# Side-chain replacements in a minibinder against chorismate pyruvate-lyase

The starting design is a 93-residue minibinder that lays its first and fourth helices against a probable chorismate pyruvate-lyase from Gammaproteobacteria. All structures and binding outcomes here come from computation, not experiment.

Target sequence: MSGHHTRLRWCNQKSCFSTELNAEIKSWLFDSGSLTARLLKHCSGTFSVKVLSVKRATPTPDEIKALKLKVRSQAIIRQVLLLCDGQPVVYARTIIPVSSLRGSLRGIVLLGNRSLGAVLFSDKNMQRKPMEITSLKVTHKFHAWTGCSSKEAIWGRRSIFILKNQELLVSEFFLPELLN

Starting binder: SEKLARLLEAIGKVFDRADNEGLIIGPYIKIPRDDYERILEEGARAADNPVVRRAMRILGDNIRGAEDGYVIPYDILDRIFMRALDEFFEMLE

The predicted pose of the binder on its target:
């Protein structure tokens, strides 16, 4: 269960300090642009999206709090790996509250292998709230989704995106293969 | 399934167009003729699913003719969409 020992601790960008945050990881964490567009340039070969899960479920308590949702609110939870040449470089988790499914956002739940980033950044009226940063521990339940066996710290970020006056939460965890 | 996903996309387009073109009028949403025809086509293709058959019956019972297309209560179309979406995720299990 999400007890005190396995919770992610999110800090805002200004208050998050660690000696493990070198210039390279900071460059990825604090990039306000399209991650998909950057990965298309970064991957020496083929960029692709592997869908791990798309489910209607209750988000974690931390995600409920971040989105200011009622307890037990339902959301569409989309989990993917972003791949460079078949190698996972980002684990991404998107929370789309059912209450946010209006108009054009309904199409997002049907993306399949298409990039969510491409959809978000194609809308000139898209807004992004300040990001928060965390370190993902191997003991946290999200770690299993990464497919990663490394003992290295896995740094992640999250932001609330506002699209067509509706909010969704995107969390992105930058895997070791990205930094090699 | 792909058939159900296509129906959901067709219905989703109605909501998207309505937001972009101001087609929500009071409790009603306007559906352009081409969009409604697409929904009927995709509904027919997915009609082997009982949830889809019920959704299409509810649609037909509540749709009304209008100037250049159709109108339906927004909440009814929304419930049709959400019920079909639930079925889509059930089928992925």
């Amino acid at each position: 269960m999400s007890g005190h020992h396995t919770r992610l601790r999110w800090c805002n960008q200004k208050s998050c300090f660690s000696t493990e945050l070198n210039a390279e990881i900071k460059s990825w964490l604090f990039d306000s642009g399209s991650l998909t567009a950057r990965l298309l340039k970064h991957c020496s070969g083929t960029f692709s999206v592997k869908v791990l899960s798309v489910k209607r479920a209750t988000p974690t308590p931390d995600e409920i709090k971040a989105l200011k949702l009622k307890v037990r609110s339902q959301a569409i939870i989309r989990q993917v790996l972003l791949l460079c040449d078949g190698q996972p470089v980002v684990y991404a988790r998107t929370i789309i509250p059912v209450s946010s499914l209006r108009g054009s956002l309904r199409g997002i739940v049907l993306l399949g292998n298409r990039s969510l980033g491409a959809v978000l950044f194609s809308d000139k009226n898209m807004q992004r709230k300040p990001m928060e940063i965390t370190s993902l521990k191997v003991t946290h339940k999200f770690h299993a989704w990464t497919g990663c066996s490394s003992k290295e710290a896995i740094w992640g970020r999250r932001s609330i995106f506002i699209l067509k006056n509706q909010e969704l939460l995107v969390s992105e965890f930058f895997l070791p293969e990205l930094l090699n | 399934s792909e058939k159900l996903a296509r129906l959901l996309e067709a219905i989703g387009k109605v909501f998207d167009r309505a937001d972009n073109e101001g087609l929500i009028i009071g409790p009603y949403i306007k559906i352009p003729r081409d969009d409604y025809e697409r929904i009927l086509e995709e509904g027919a293709r997915a009609a082997d699913n009982p949830v889809v058959r019920r959704a299409m019956r509810i649609l037909g019972d509540n749709i009304r003719g209008a100037e250049d297309g159709y109108v339906i209560p927004y909440d009814i179309l929304d419930r049709i969409f959400m019920r079909a979406l639930d079925e889509f995720f059930e089928m992925l299990e």

On binder helix 1, Leu8 and Glu9 rest on target Leu110, Phe15 on Arg106, and Asp16 on Ser104. On helix 4, Asp78 and Asp86 form salt bridges with target Arg106 and Arg56. That helix also sets Phe81 against Arg106, Met82 against Leu101, Leu85 against Val109, Phe88 against Leu110, and Phe89 against Val54 and Ile76. Each round modifies the best design so far, the current lead.

## Round 1: Ala5 to Tyr, Asp16 to Glu

With Ala5 to Tyr and Asp16 to Glu, the predicted interaction gains strength over the start. Ala5 only grazes target Leu110, whereas tyrosine covers it and hydrogen-bonds to Arg114. Glu16 has no steady partner in this model, but binder Asp19 and Met82 pick up target Gly103 and Val98. The tyrosine's reach is a plausible cause, though untested alone. Both replacements carry forward.

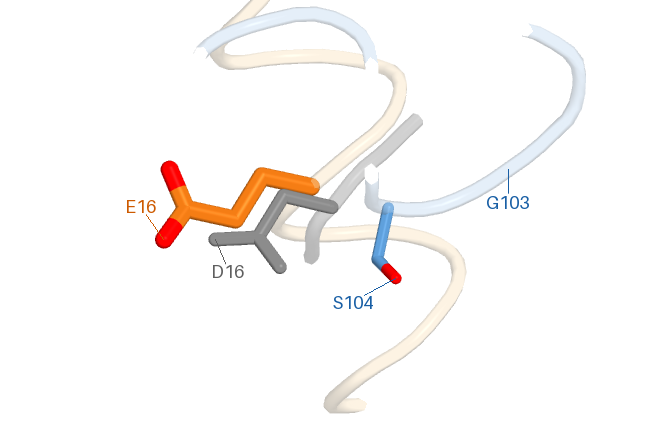
Asp16 to Glu, with the old side chain gray, the new one orange, and target Gly103 and Ser104 blue. Only one of the repeated predictions is pictured each time, with dashes for its possible hydrogen bonds; the text counts only contacts that most of the models share.

## Round 2: Asp78 to Glu, Glu93 to Tyr

Per the model, Asp78 to Glu with Glu93 to Tyr probably lowers affinity sharply. In the lead, Asp78 pairs with target Arg106 and Glu93 brushes Lys55. The variant cannot be placed reliably, so there are no new contacts to interpret.

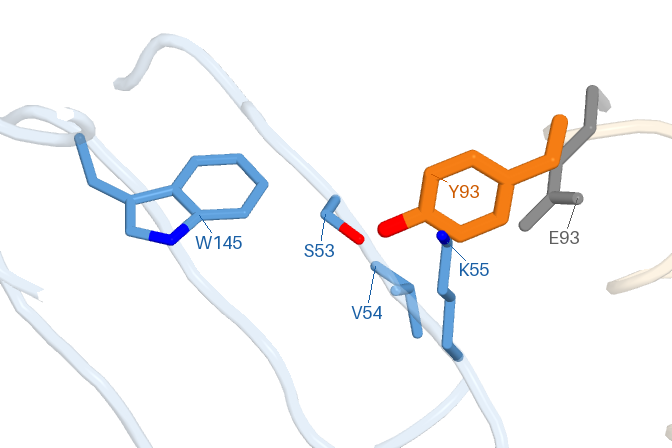
Glu93 to Tyr, overlaid on the earlier pose near target Val54, Lys55 and Trp145.

## Round 3: Asp78 to Glu, Phe81 to Asp

For Asp78 to Glu with Phe81 to Asp, the predicted change in binding is essentially none. The binder shifts: Asp81 takes over the salt bridge to target Arg106, while Glu78 and Phe15 turn to Arg102. Binder Leu8 gains a backbone hydrogen bond to Arg106, and Tyr5 loses its bond to Arg114. Gains and losses seem to cancel, and the lead stands.

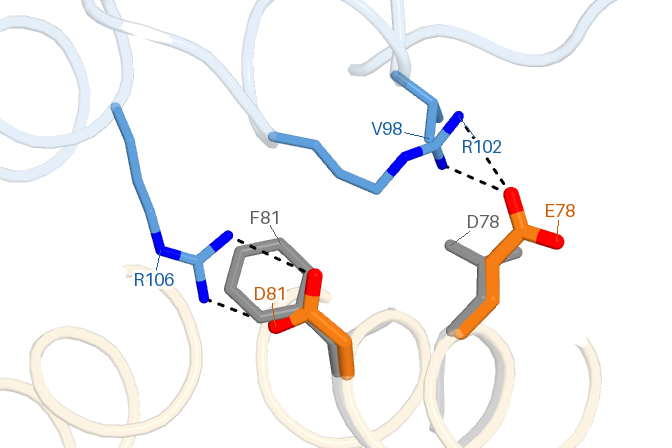
Asp78 to Glu and Phe81 to Asp near target Arg102 and Arg106, with the old binder overlaid on the new pose.

## Round 4: Asp19 to Ser, Asp86 to Thr

With Asp19 to Ser and Asp86 to Thr, the modelled interaction loses much of its strength. Asp19 lies against target Gly103 in the lead, and Asp86 pairs with Arg56. Neutral threonine cannot keep that salt bridge, which may matter, but two changes and no dependable pose leave the cause open.

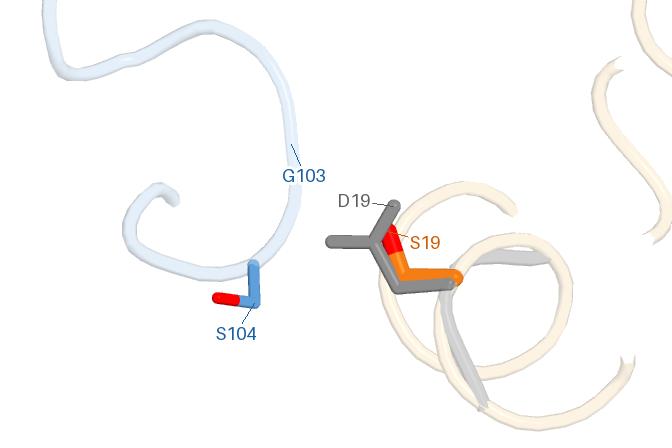
Asp19 to Ser, overlaid on the earlier pose beside target Gly103 and Ser104.

## Round 5: Phe88 to Tyr

The model suggests that Phe88 to Tyr boosts affinity. The new ring touches target Leu110 less than the old one, so the contacts do not explain the gain. Tyr88 joins the lead.

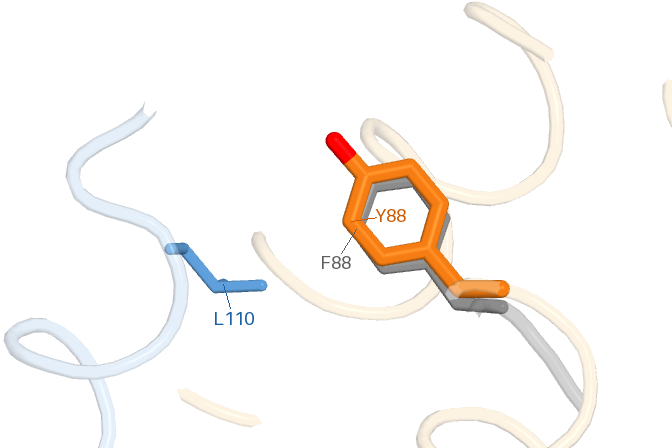
Phe88 to Tyr beside target Leu110.

## Round 6: Phe81 to Gln

For Phe81 to Gln, the computed change in binding is a decrease. Glutamine stays against target Arg106 and adds a hydrogen bond, but helix 1 contacts rearrange, with binder Phe15 leaving Arg106 for Ser104. The new bond apparently cannot repay the lost aromatic packing.

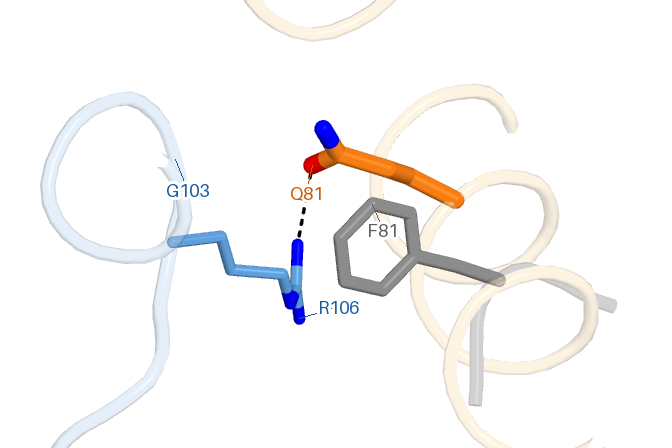
Phe81 to Gln near target Gly103 and Arg106.

## Round 7: Tyr5 to Phe, Asp78 to Ile

With Tyr5 to Phe and Asp78 to Ile, the predicted interaction is far weaker than the current lead's. No trustworthy pose emerges. These side chains can supply neither the hydrogen bond to target Arg114 nor the salt bridge to Arg106, so either loss could contribute.

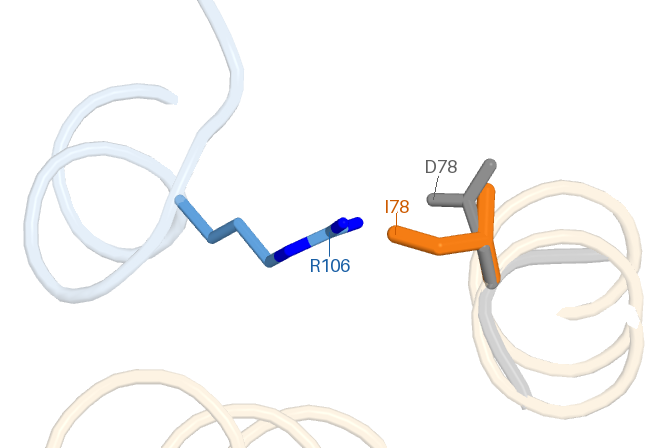
Asp78 to Ile, overlaid on the earlier pose beside target Arg106.

## Round 8: Asp78 to Pro, Phe81 to Trp

Per the model, Asp78 to Pro with Phe81 to Trp probably lowers affinity. Tryptophan reaches target Val109 as well as Arg106, but proline gives up the salt bridge and may strain the helix. Binder Tyr74 also loses a hydrogen bond to Arg106, and Met82 leaves Val98 and Leu101. The pair is dropped.

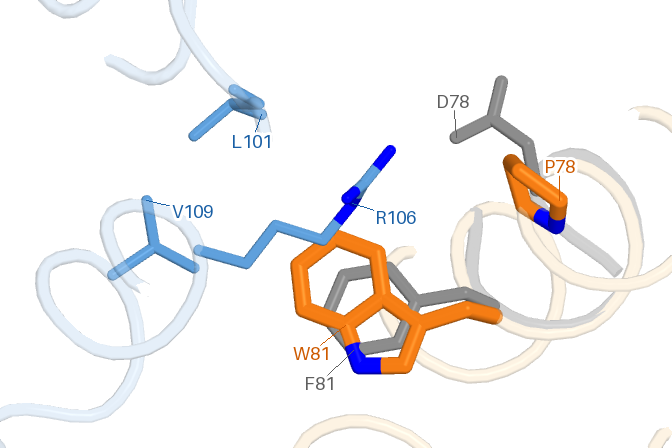
Asp78 to Pro and Phe81 to Trp near target Leu101, Arg106 and Val109.

## Round 9: Phe15 to Gln

Phe15 to Gln registers a decrease in predicted binding. Glutamine keeps contact with target Arg106 and hydrogen-bonds to it, while binder Tyr74 loses its own bond there. A flat ring probably suits this arginine better than a flexible amide.

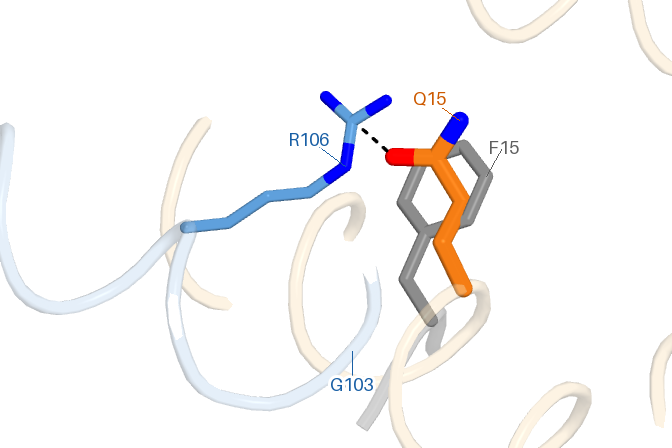
Phe15 to Gln near target Gly103 and Arg106.

## Round 10: Phe81 to Trp, Phe89 to Leu

With Phe81 to Trp and Phe89 to Leu, the modelled interaction gains greatly over the current lead. Where Phe81 meets only target Arg106, the broader indole spans Leu101, Arg106 and Val109, this time with binder Asp78 intact. Leu89 keeps target Val54 and Lys55 but cedes Ile76 to binder Leu85. Fuller hydrophobic packing is a likely reason, though the credit belongs to the pair. Both carry forward.

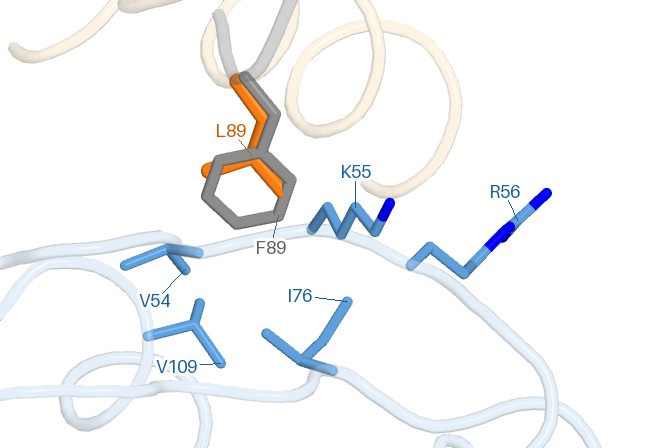
Phe89 to Leu near target Val54, Lys55 and Ile76.

## Round 11: Tyr5 to Phe, Leu8 to Val

Tyr5 to Phe with Leu8 to Val is expected to leave affinity about the same. Both positions still touch target Leu110, joined by binder Glu9, while the Arg114 hydrogen bond and Leu85's contact with Ile76 disappear. That bond looks dispensable, which points toward Asp78 to Ile as the trouble in round 7. The lead is unchanged.

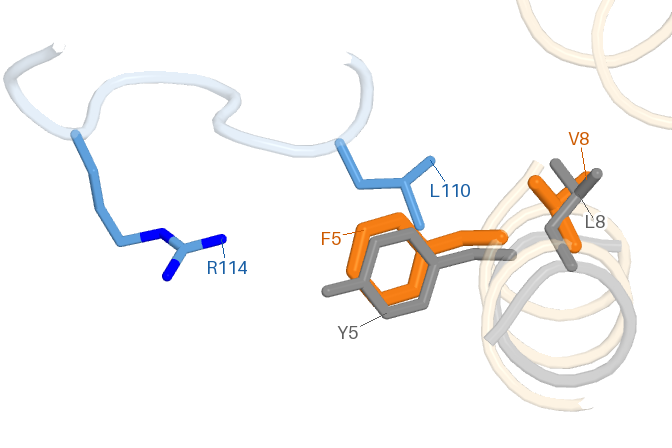
Tyr5 to Phe and Leu8 to Val near target Leu110 and Arg114.

## Round 12: Phe15 to Tyr, Glu16 to Asn

For Phe15 to Tyr with Glu16 to Asn, computed binding decreases. Tyr15 keeps target Arg106 and adds Gly103, and Asn16 rests on Ser104, as Glu16 now does in the lead. Nothing in these contacts accounts for the decline.

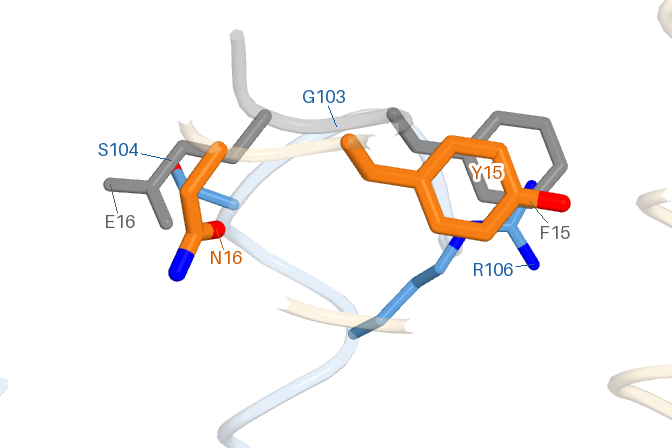
Phe15 to Tyr and Glu16 to Asn near target Gly103, Ser104 and Arg106.

## Round 13: Phe15 to Gln

With Phe15 to Gln, now on the lead containing Trp81 and Leu89, the predicted interaction loses a great deal of strength. Glutamine again touches and hydrogen-bonds to target Arg106. A loss in both backgrounds suggests that the ring is worth more than that bond.

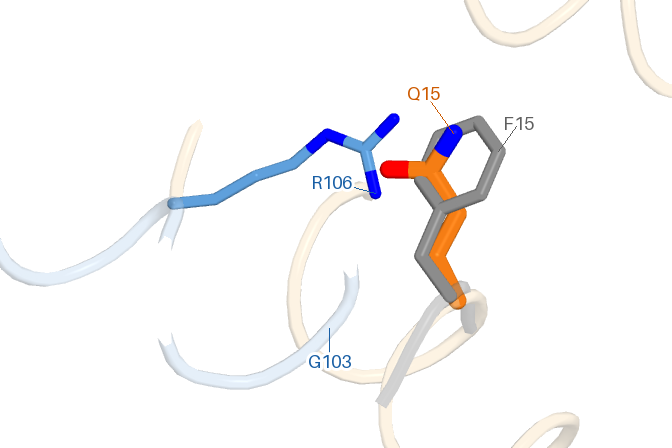
Phe15 to Gln beside target Gly103 and Arg106.

## Round 14: Leu85 to Val

According to the model, Leu85 to Val probably boosts affinity. Valine holds on to target Val109 and releases Ile76. A smaller residue may fit more easily one turn from bulky Trp81, but the contacts alone give no explanation. Val85 is kept.

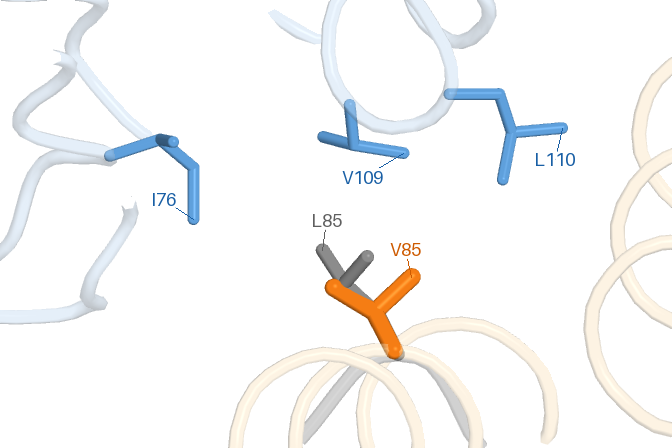
Leu85 to Val near target Ile76, Val109 and Leu110.

## Round 15: Phe15 to Met

The predicted effect of Phe15 to Met is a decrease in binding. Methionine still lies against target Arg106, and binder Glu16 gains Gly103. Hydrophobicity alone seems insufficient to replace the ring.

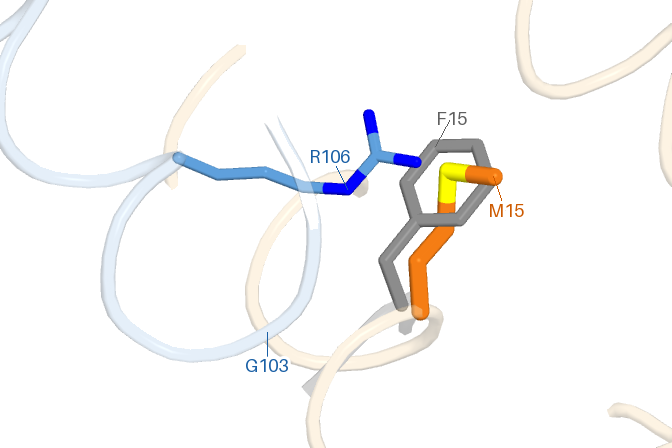
Phe15 to Met near target Gly103 and Arg106.

## Round 16: Phe15 to Arg

With Phe15 to Arg, the modelled interaction falls far below the current lead's. A positive charge replaces the ring beside target Arg106. Repulsion is a reasonable guess, though the model settles on no reliable arrangement.

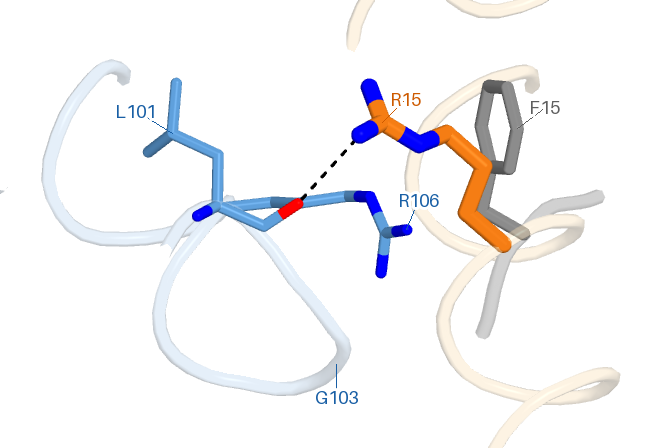
Phe15 to Arg, overlaid on the earlier pose near target Leu101, Gly103 and Arg106.

## Round 17: Tyr5 to Lys

Per the model, Tyr5 to Lys probably makes little difference to affinity. Lysine still leans on target Leu110 but trades the Arg114 hydrogen bond for a nearby like charge. Binder Glu9 gains Leu110, and Glu93 loses a salt bridge to Lys55. Covering Leu110 appears to be this position's main job. Tyr5 stays.

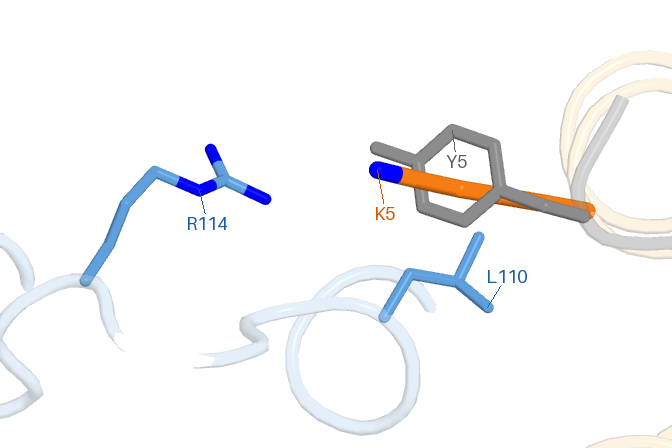
Tyr5 to Lys near target Leu110 and Arg114.

## The resulting design and what the target wants

The best design is the round 14 variant: SEKLYRLLEAIGKVFERADNEGLIIGPYIKIPRDDYERILEEGARAADNPVVRRAMRILGDNIRGAEDGYVIPYDILDRIWMRAVDEYLEMLE

It differs from the start by Tyr5, Glu16, Trp81, Val85, Tyr88 and Leu89. Its interface is modelled with confidence, and it is predicted to bind far better.

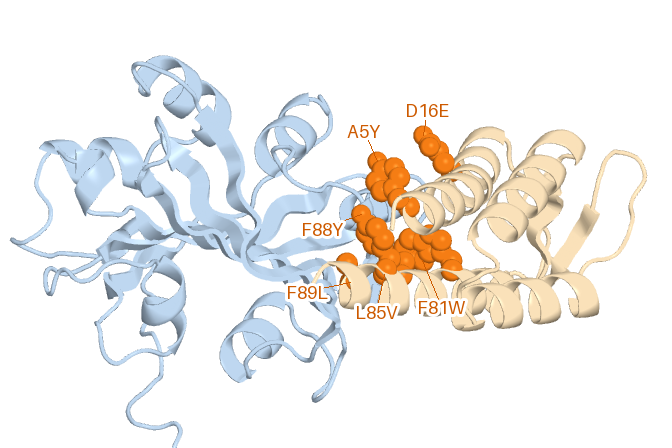
The final complex, with the target pale blue, the binder pale orange, and changed side chains as orange spheres.

The predictions favor a binder that surrounds target Arg106, with Phe15 and Trp81 packed against it, Asp78 pairing with its charge and Tyr74 offering a hydrogen bond. Two more acids, Asp86 and Glu93, meet target Arg56 and Lys55.

Along helix 4, the favored design puts nonpolar Met82 on target Val98, compact Val85 on Val109, Tyr88 on Leu110 and Leu89 on Val54, though the gain from Trp81 and Leu89 is seen only as a pair. Binder positions 5 and 8 tolerate some variety while covering Leu110.

The predictions argue against replacing Phe15, especially with arginine or glutamine, and against trading the ring at 81 for a neutral amide. They also discourage removing the acid at 78 or 86, although that evidence comes entirely from double replacements.